How does an antibody grip a helical surface where charged side chains sit among leucines and threonines? Covering such a site strips water from its polar groups, and the binder has to offset that cost. The target is a helix-turn-helix transcriptional regulator from Eubacteriales, possibly just one domain of it. All structures and binding effects here come from computation, not measurement.

Target sequence: MNEFLLKFRKEKKLTQEEFSDLLGITLTYYSKIELGLRNPSYNFLNKFKSAFPNASIDDIFFRQYVHEMCS

Starting antibody Fv: VH: EVQLEESGPELVKPGASVKISCKASGYVFTSYSMNWLRQKPGQGLEWIGWVKGDFTNYNEKFKDKATLTADTSSSIVYMHLSSLTSDDNAVYFCTRSSFAYGFKYWGEGTLLTVSS VL: DILMTQTPLSLPVSLGDQASISCRSSQSLVDDRGNDKLEWYLQKPGQSPTLLIYKADNRASGVPDRFSGSGSGTDFTLKISRVEAEDLGVYYCFQLLNTPYTFGAGTKLEVK

Structure prediction before any mutation:
């Protein structure tokens, strides 16, 4: 489960269908990334930045590496 | 009760634009996206896109024809159709999204006639 | 785009007959939770569409039990066990798996 991605989506009050529509990817692909069953690809991260340009990719997808490495 | 009230019929000239509306009541407006669909005379249904607050998603076929907006303070969604031709003659429906349980609530349709 | 093919396009029946309408999608409609994202709608003349079936085989609230949906993946069927006059109109299948969301061309159920 990618808990930060889930939280980001829920704060925007979007369903998985609406969110995957905005990203321009399939529901199945998005759902697997949110469940943590699939890692985000470079192409996914580019689409995410295009749809949500003010979002922090590091905070959503890489927070555990940043925080646990330094803390 | 959930109600979707569309604006009335429109008769417009070729090349003009039109803005049709769908006023929602009976539910938390911001919790659901609103879809727009087109049905040409004697033909089937086509999905145009959805709007939820400032978020929109479009069928690529309609991205240069339709613009969807929402006014959350009044619970109204709008569809702006540009550069109208007789190809745009149709009934336009709004319907509230339910991705899990199907689209149960529909407007009555807005007839658009582009005069020749 | 997911193509939705309905057969037949016209289905003349006598009242009281069973009716069967087929819908085939160009891709599997199964999502990652195992649900078929396929819906059935009835549109009566001069009216808005009415939801009959969601997730391929679930009747919507208030839909009579003479309506049943079946199928999975790419092949789906709507059956009406005993056609009544209020069942006449155009039936559409609709996929809600991926954008653009698409309808079949419709099947007109009419009295022969």
């Amino acid at each position: 489960m990618n808990e930060f991605l889930l939280k980001f989506r829920k704060e925007k009050k979007l369903t998985q269908e609406e969110f995957s529509d905005l990203l321009g990817i399939t529901l199945t692909y998005y759902s697997k990334i949110e469940l943590g069953l699939r890692n985000p690809s470079y192409n996914f991260l580019n689409k995410f930045k295009s749809a949500f340009p003010n979002a922090s990719i590091d905070d959503i997808f890489f927070r555990q590496y940043v925080h646990e490495m330094c803390s | 009760e959930v109600q979707l009230e569309e604006s009335g019929p429109e008769l417009v000239k070729p090349g003009a634009s039109v803005k049709i509306s769908c006023k929602a009541s009976g539910y938390v407006f911001t919790s659901y996206s609103m879809n727009w669909l087109r049905q040409k005379p004697g033909q089937g249904l086509e999905w145009i896109g959805w709007v939820k607050g400032d978020f929109t998603n479009y069928n690529e076929k309609f991205k240069d024809k339709a613009t969807l907006t929402a006014d959350t303070s009044s619970s109204i969604v709008y569809m702006h159709l540009s550069s109208l031709t007789s190809d745009d003659n149709a009934v336009y429906f709004c319907t509230r999204s339910s991705f899990a349980y199907g689209f149960k609530y529909w407007g009555e349709g807005t007839l658009l006639t582009v005069s020749s | 785009d997911i193509l939705m093919t309905q057969t037949p396009l016209s289905l003349p029946v006598s009242l009281g007959d069973q009716a069967s309408i087929s819908c085939r999608s160009s891709q599997s409609l199964v999502d990652d939770r195992g649900n078929d994202k396929l819906e059935w709608y009835l549109q009566k003349p001069g009216q808005s569409p009415t939801l009959l079936i969601y997730k391929a085989d679930n009747r919507a609230s208030g839909v009579p039990d003479r309506f049943s949906g079946s199928g999975s993946g790419t092949d789906f069927t709507l059956k009406i066990s005993r056609v009544e006059a209020e069942d006449l109109g155009v039936y559409y299948c609709f996929q809600l798996l991926n954008t653009p969301y698409t309808f079949g061309a419709g099947t007109k159920l009419e009295v022969k």

Numbering runs sequentially along each chain rather than by an antibody scheme. Binder residues are labelled heavy or light, and all others belong to the target. Each mutant is made from, and compared with, the current lead, initially the starting Fv.

Light p.Asp32Ser changes a CDR-L1 residue that rests against Thr28 and hydrogen-bonds to Ser31. It is predicted to be tolerated, ranking about the same, and is not kept. Serine makes both contacts, suggesting that they need no negative charge. Elsewhere, light Tyr101 settles against Asp21.

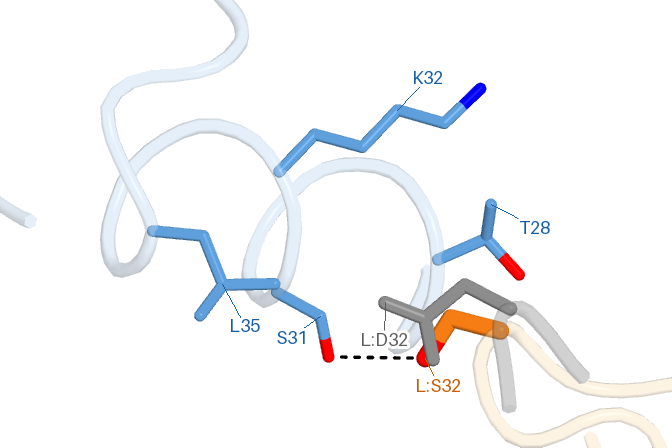
Light p.Asp32Ser, with the old side chain gray, the new one orange, and target Thr28, Ser31, Lys32 and Leu35 blue. In every panel, a dashed line is a polar contact in that particular model; only those that persist from model to model count as bonds in the text.

Heavy p.Trp50Arg replaces a CDR-H2 ring that lies across Glu18, Asp21 and Leu22 and hydrogen-bonds to Asp21. The mutant ranks far worse. It cannot be placed reliably on the target. Even beside two acids, a positive charge apparently cannot substitute for the broad, rigid indole.

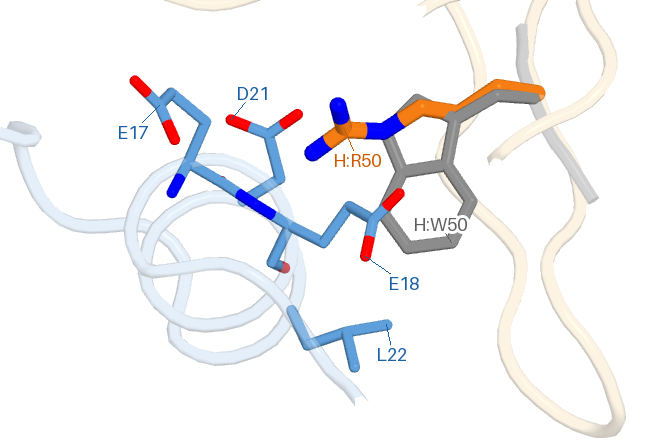
Heavy p.Trp50Arg overlaid on the earlier pose, beside Glu17, Glu18, Asp21 and Leu22.

Light p.Asp31Ser/p.Thr99Asp alters a CDR-L1 aspartate that grazes Leu27 and Thr28 and a CDR-L3 threonine that leans on Asp21. The pair is predicted to be severely damaging. No dependable binding geometry emerges. Repulsion between the new carboxylate and Asp21 is plausible, but the effects of the two changes cannot be separated.

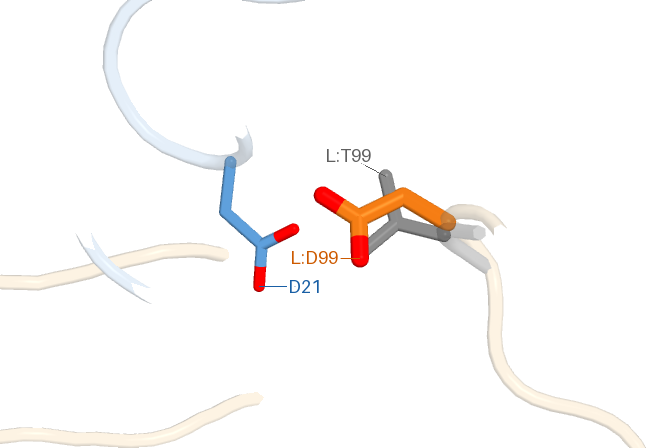
Light p.Thr99Asp overlaid on the earlier pose, beside Asp21.

Heavy p.Phe99Asn puts a small amide in CDR-H3, where phenylalanine contacts Glu17 and Glu18. This ranks worse, and its placement is uncertain. Asparagine probably covers less of the glutamates' carbon stems than the ring does.

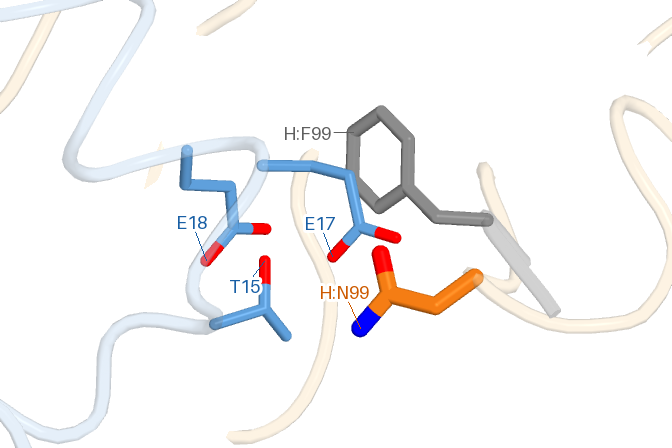
Heavy p.Phe99Asn with Thr15, Glu17 and Glu18.

In CDR-H2, heavy p.Thr56Asp changes a residue that only brushes Leu22. The mutant ranks far worse and yields no trustworthy pose. That faint contact does not explain so large an effect; an altered loop shape or extra negative charge near an acidic helix might.

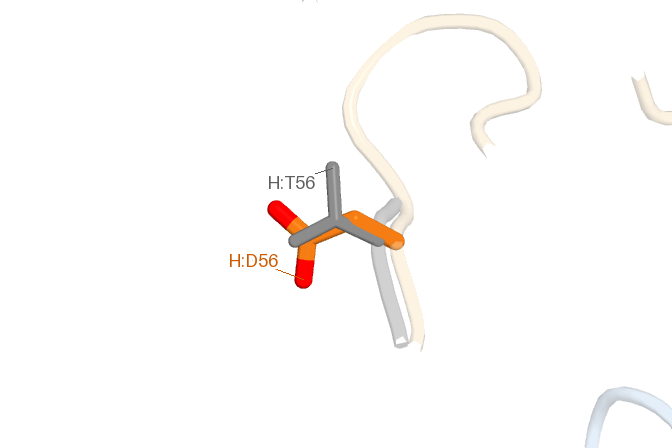
Heavy p.Thr56Asp overlaid on the earlier pose, with no target residue near enough to draw.

Heavy p.Phe55Ser exchanges the neighbouring ring, which nestles among Lys12, Leu14, Leu22 and Phe52. The change is predicted to be strongly damaging, leaving the complex poorly defined. Serine is likely too small and polar to cover this largely hydrophobic patch.

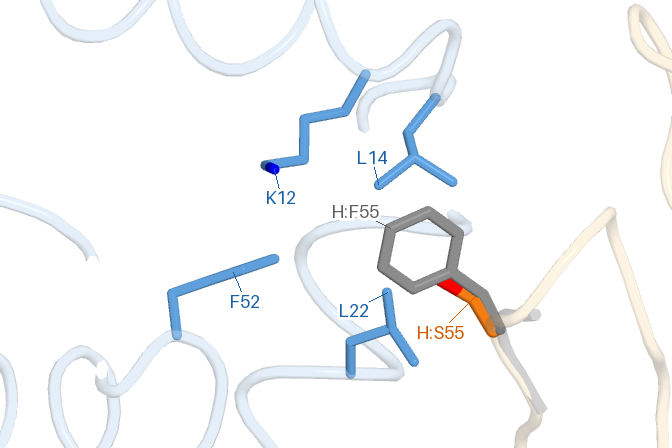
Heavy p.Phe55Ser overlaid on the earlier pose, among Lys12, Leu14, Leu22 and Phe52.

Light p.Tyr101His swaps the CDR-L3 tyrosine that hydrogen-bonds to Asp21. It ranks worse. With no reliable pose to inspect, one guess is that the shorter histidine reaches the carboxylate less easily.

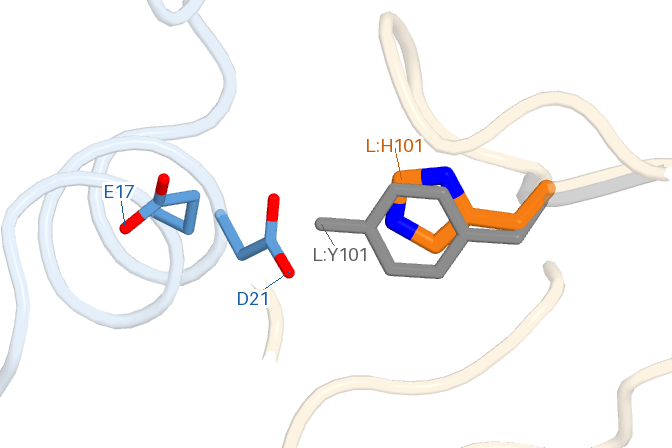
Light p.Tyr101His overlaid on the earlier pose, beside Glu17 and Asp21.

Heavy p.Phe99Asp substitutes an acid for the ring lying against Glu17 and Glu18. This is predicted to be damaging, and the binding geometry is unresolved. Repulsion may contribute, but neutral asparagine also ranks worse, so loss of the ring is the simpler shared explanation.

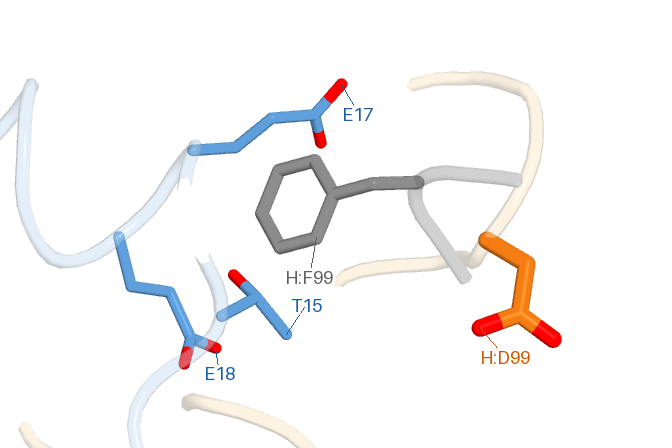
Heavy p.Phe99Asp with Thr15, Glu17 and Glu18.

Light p.Tyr101Arg replaces the phenol that hydrogen-bonds to Asp21 with a long, cationic side chain. The mutant ranks better and displaces the starting Fv as the current lead. Arginine forms a salt bridge with Asp21, while heavy Phe99 gains contact with Thr15 and loses it with Glu18. The benefit probably comes from combining reach, hydrogen-bond donors and complementary charge.

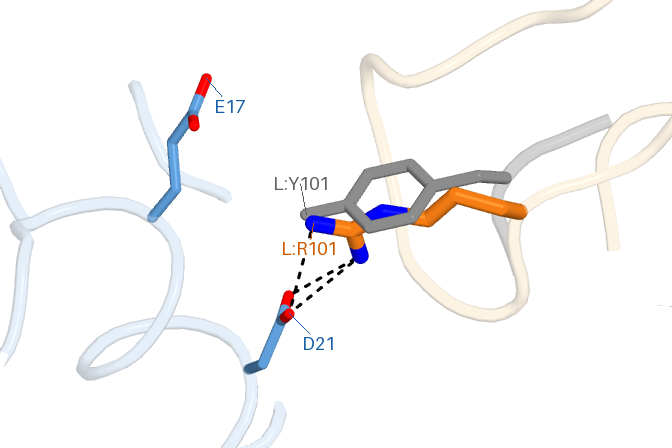
Light p.Tyr101Arg with Glu17 and Asp21.

Heavy p.Asn57His changes a CDR-H2 residue that sits against Asp21 and hydrogen-bonds to its backbone. Predicted to be advantageous, it joins the current lead. Histidine makes the same contacts, so they do not explain the gain, though its ring may fit the surface more closely.

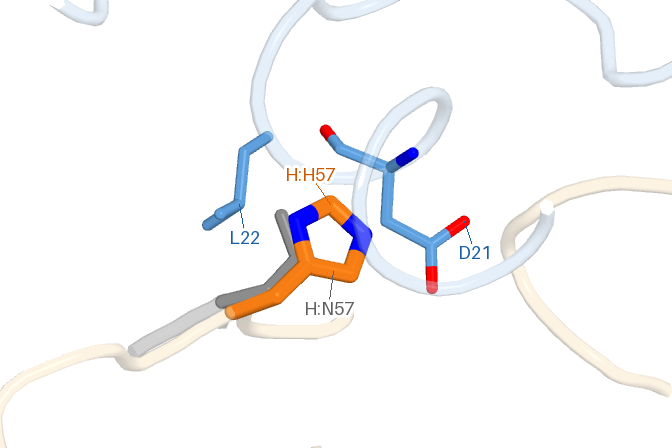
Heavy p.Asn57His with Asp21 and Leu22.

Heavy p.His57Ser/p.Phe99Tyr alters that histidine on Asp21 together with the phenylalanine now resting on Thr15. The combination ranks worse. Serine loses the backbone hydrogen bond and scarcely reaches Asp21, and tyrosine holds no consistent target contact. Either loss, or both, could be responsible.

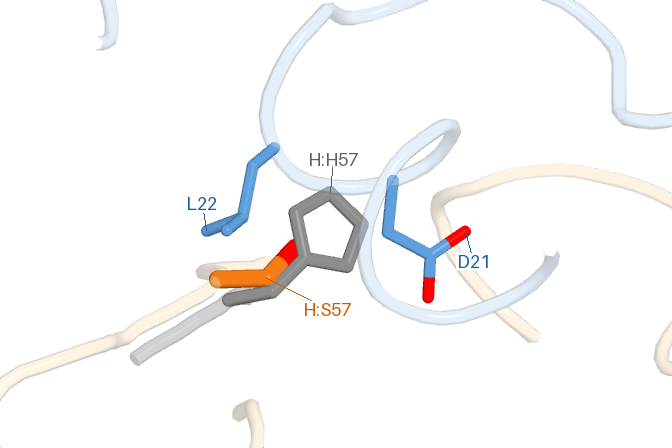
Heavy p.His57Ser with Asp21 and Leu22.

Light p.Asp32Thr replaces an aspartate that, in the current lead, only skims Thr28, Ser31 and Lys32. This mutant ranks better and is carried forward. Threonine fits against Thr28 and Ser31. Since serine is merely tolerated in the starting Fv, threonine's extra methyl may supply useful packing.

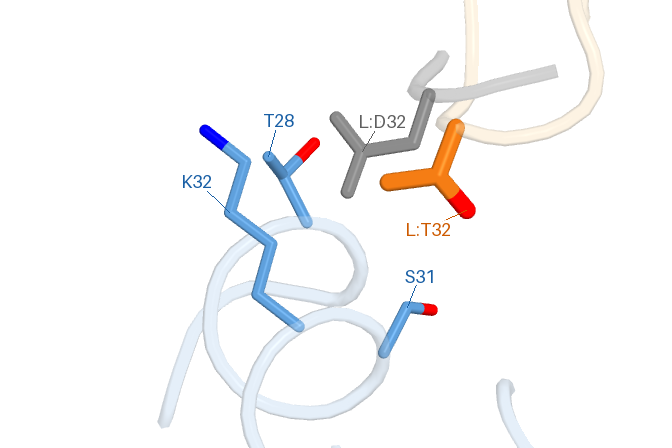
Light p.Asp32Thr with Thr28, Ser31 and Lys32.

Light p.Lys37Arg/p.Thr99Ser changes a CDR-L1 lysine that lies against and salt-bridges Glu17, plus a threonine now only grazing Asp21. Together they are predicted to be advantageous, and both enter the current lead. Each new residue repeats its predecessor's contacts, leaving the cause open. Arginine might pair more favorably with Glu17, but neither change can be credited alone.

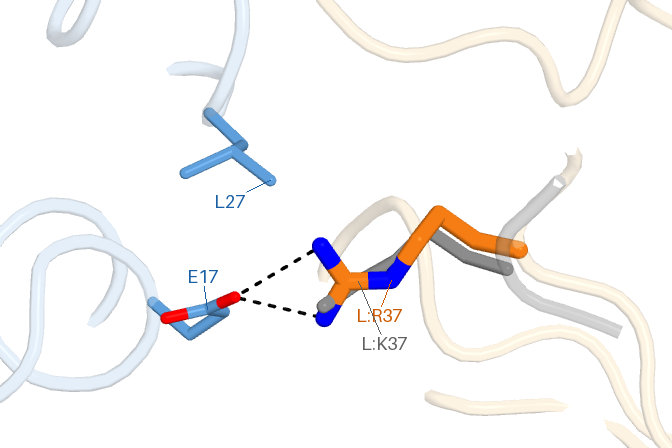
Light p.Lys37Arg with Glu17 and Leu27.

Light p.Arg101His exchanges the arginine salt-bridged to Asp21. The result ranks far worse. Histidine offers a hydrogen bond in place of the salt bridge, and light Leu97 picks up contact with Leu27. Shorter and mostly neutral, histidine seems a poor partner for this acid in both backgrounds tried.

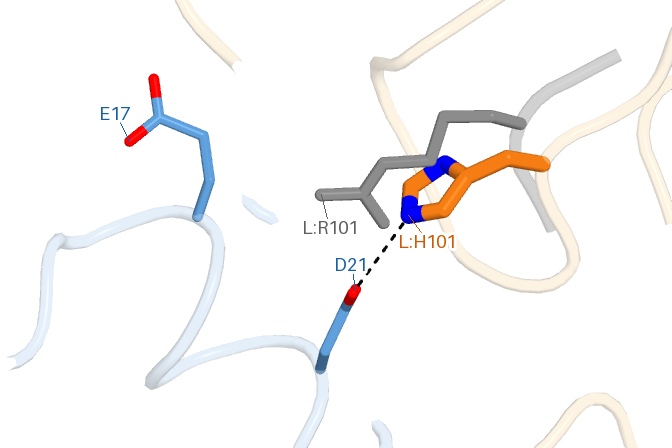
Light p.Arg101His with Glu17 and Asp21.

Light p.Arg101Lys puts an amine in place of the guanidinium paired with Asp21. It is predicted to be damaging. Lysine finds no lasting target contact, and heavy Phe55 loses its packing against Lys12. Charge alone therefore appears insufficient; arginine's length and planar array of donors probably matter too.

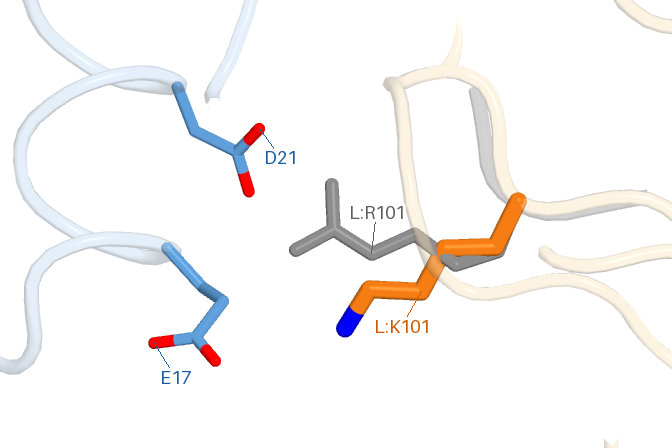
Light p.Arg101Lys with Glu17 and Asp21.

Light p.Thr32Ser/p.Arg101Tyr trims the threonine now packed against Thr28, Ser31 and Lys32, and restores tyrosine where arginine pairs with Asp21. This mutant ranks worse. Serine only brushes Thr28 and Ser31, while tyrosine touches and hydrogen-bonds to Asp21 without a salt bridge. Both losses agree with the single changes, although their shares here are unknown.

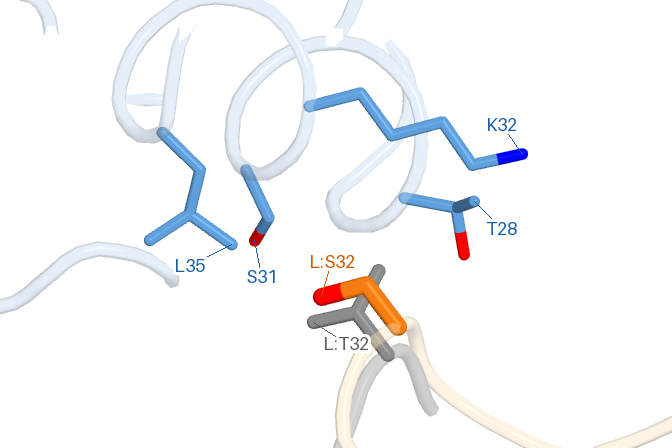
Light p.Thr32Ser with Thr28, Ser31, Lys32 and Leu35.

The best design overall carries heavy p.Asn57His and light p.Asp32Thr/p.Lys37Arg/p.Thr99Ser/p.Tyr101Arg. It ranks far better than the starting Fv, and its interface is predicted with confidence.

Final sequence: VH: EVQLEESGPELVKPGASVKISCKASGYVFTSYSMNWLRQKPGQGLEWIGWVKGDFTHYNEKFKDKATLTADTSSSIVYMHLSSLTSDDNAVYFCTRSSFAYGFKYWGEGTLLTVSS VL: DILMTQTPLSLPVSLGDQASISCRSSQSLVDTRGNDRLEWYLQKPGQSPTLLIYKADNRASGVPDRFSGSGSGTDFTLKISRVEAEDLGVYYCFQLLNSPRTFGAGTKLEVK

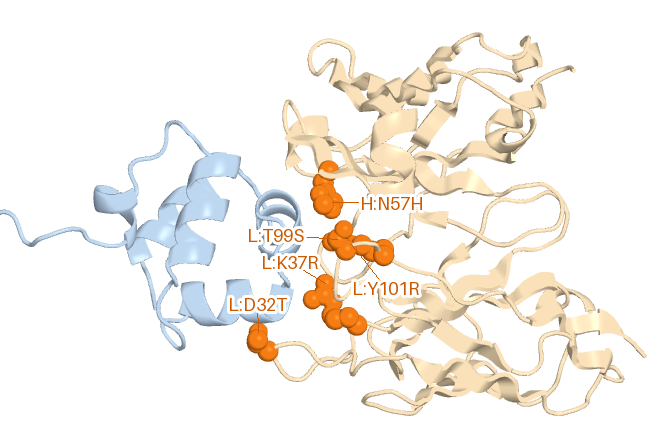
The whole final complex, with the target pale blue, the binder pale orange, and side chains that differ from the start as orange spheres.

The predictions favor a binder that gives the target's acids well-shaped partners. Asp21 takes arginine at light 101 in preference to tyrosine, histidine or lysine. Glu17 pairs with a cation at light 37, where arginine is favored as tested alongside light Ser99. Glu18 receives a salt bridge from heavy Lys52 and a hydrogen bond from heavy Ser33.

Around these pairs, the models favor rings: heavy Trp50 across Glu18, Asp21 and Leu22, heavy Phe55 on Lys12, Leu14 and Leu22, and heavy His57 at the Asp21 backbone. Heavy Phe99 also seems worth keeping, although it is not among the final contacts. On the adjoining stretch, the small, branched light Thr32 suits Thr28, Ser31 and Lys32, while light Asn98 rests on Thr26 and hydrogen-bonds to the Leu27 backbone. The predictions argue against trading the rings at heavy 50, 55 and 99 for charged or small polar side chains, and against aspartate at heavy 56 or, less certainly, light 99.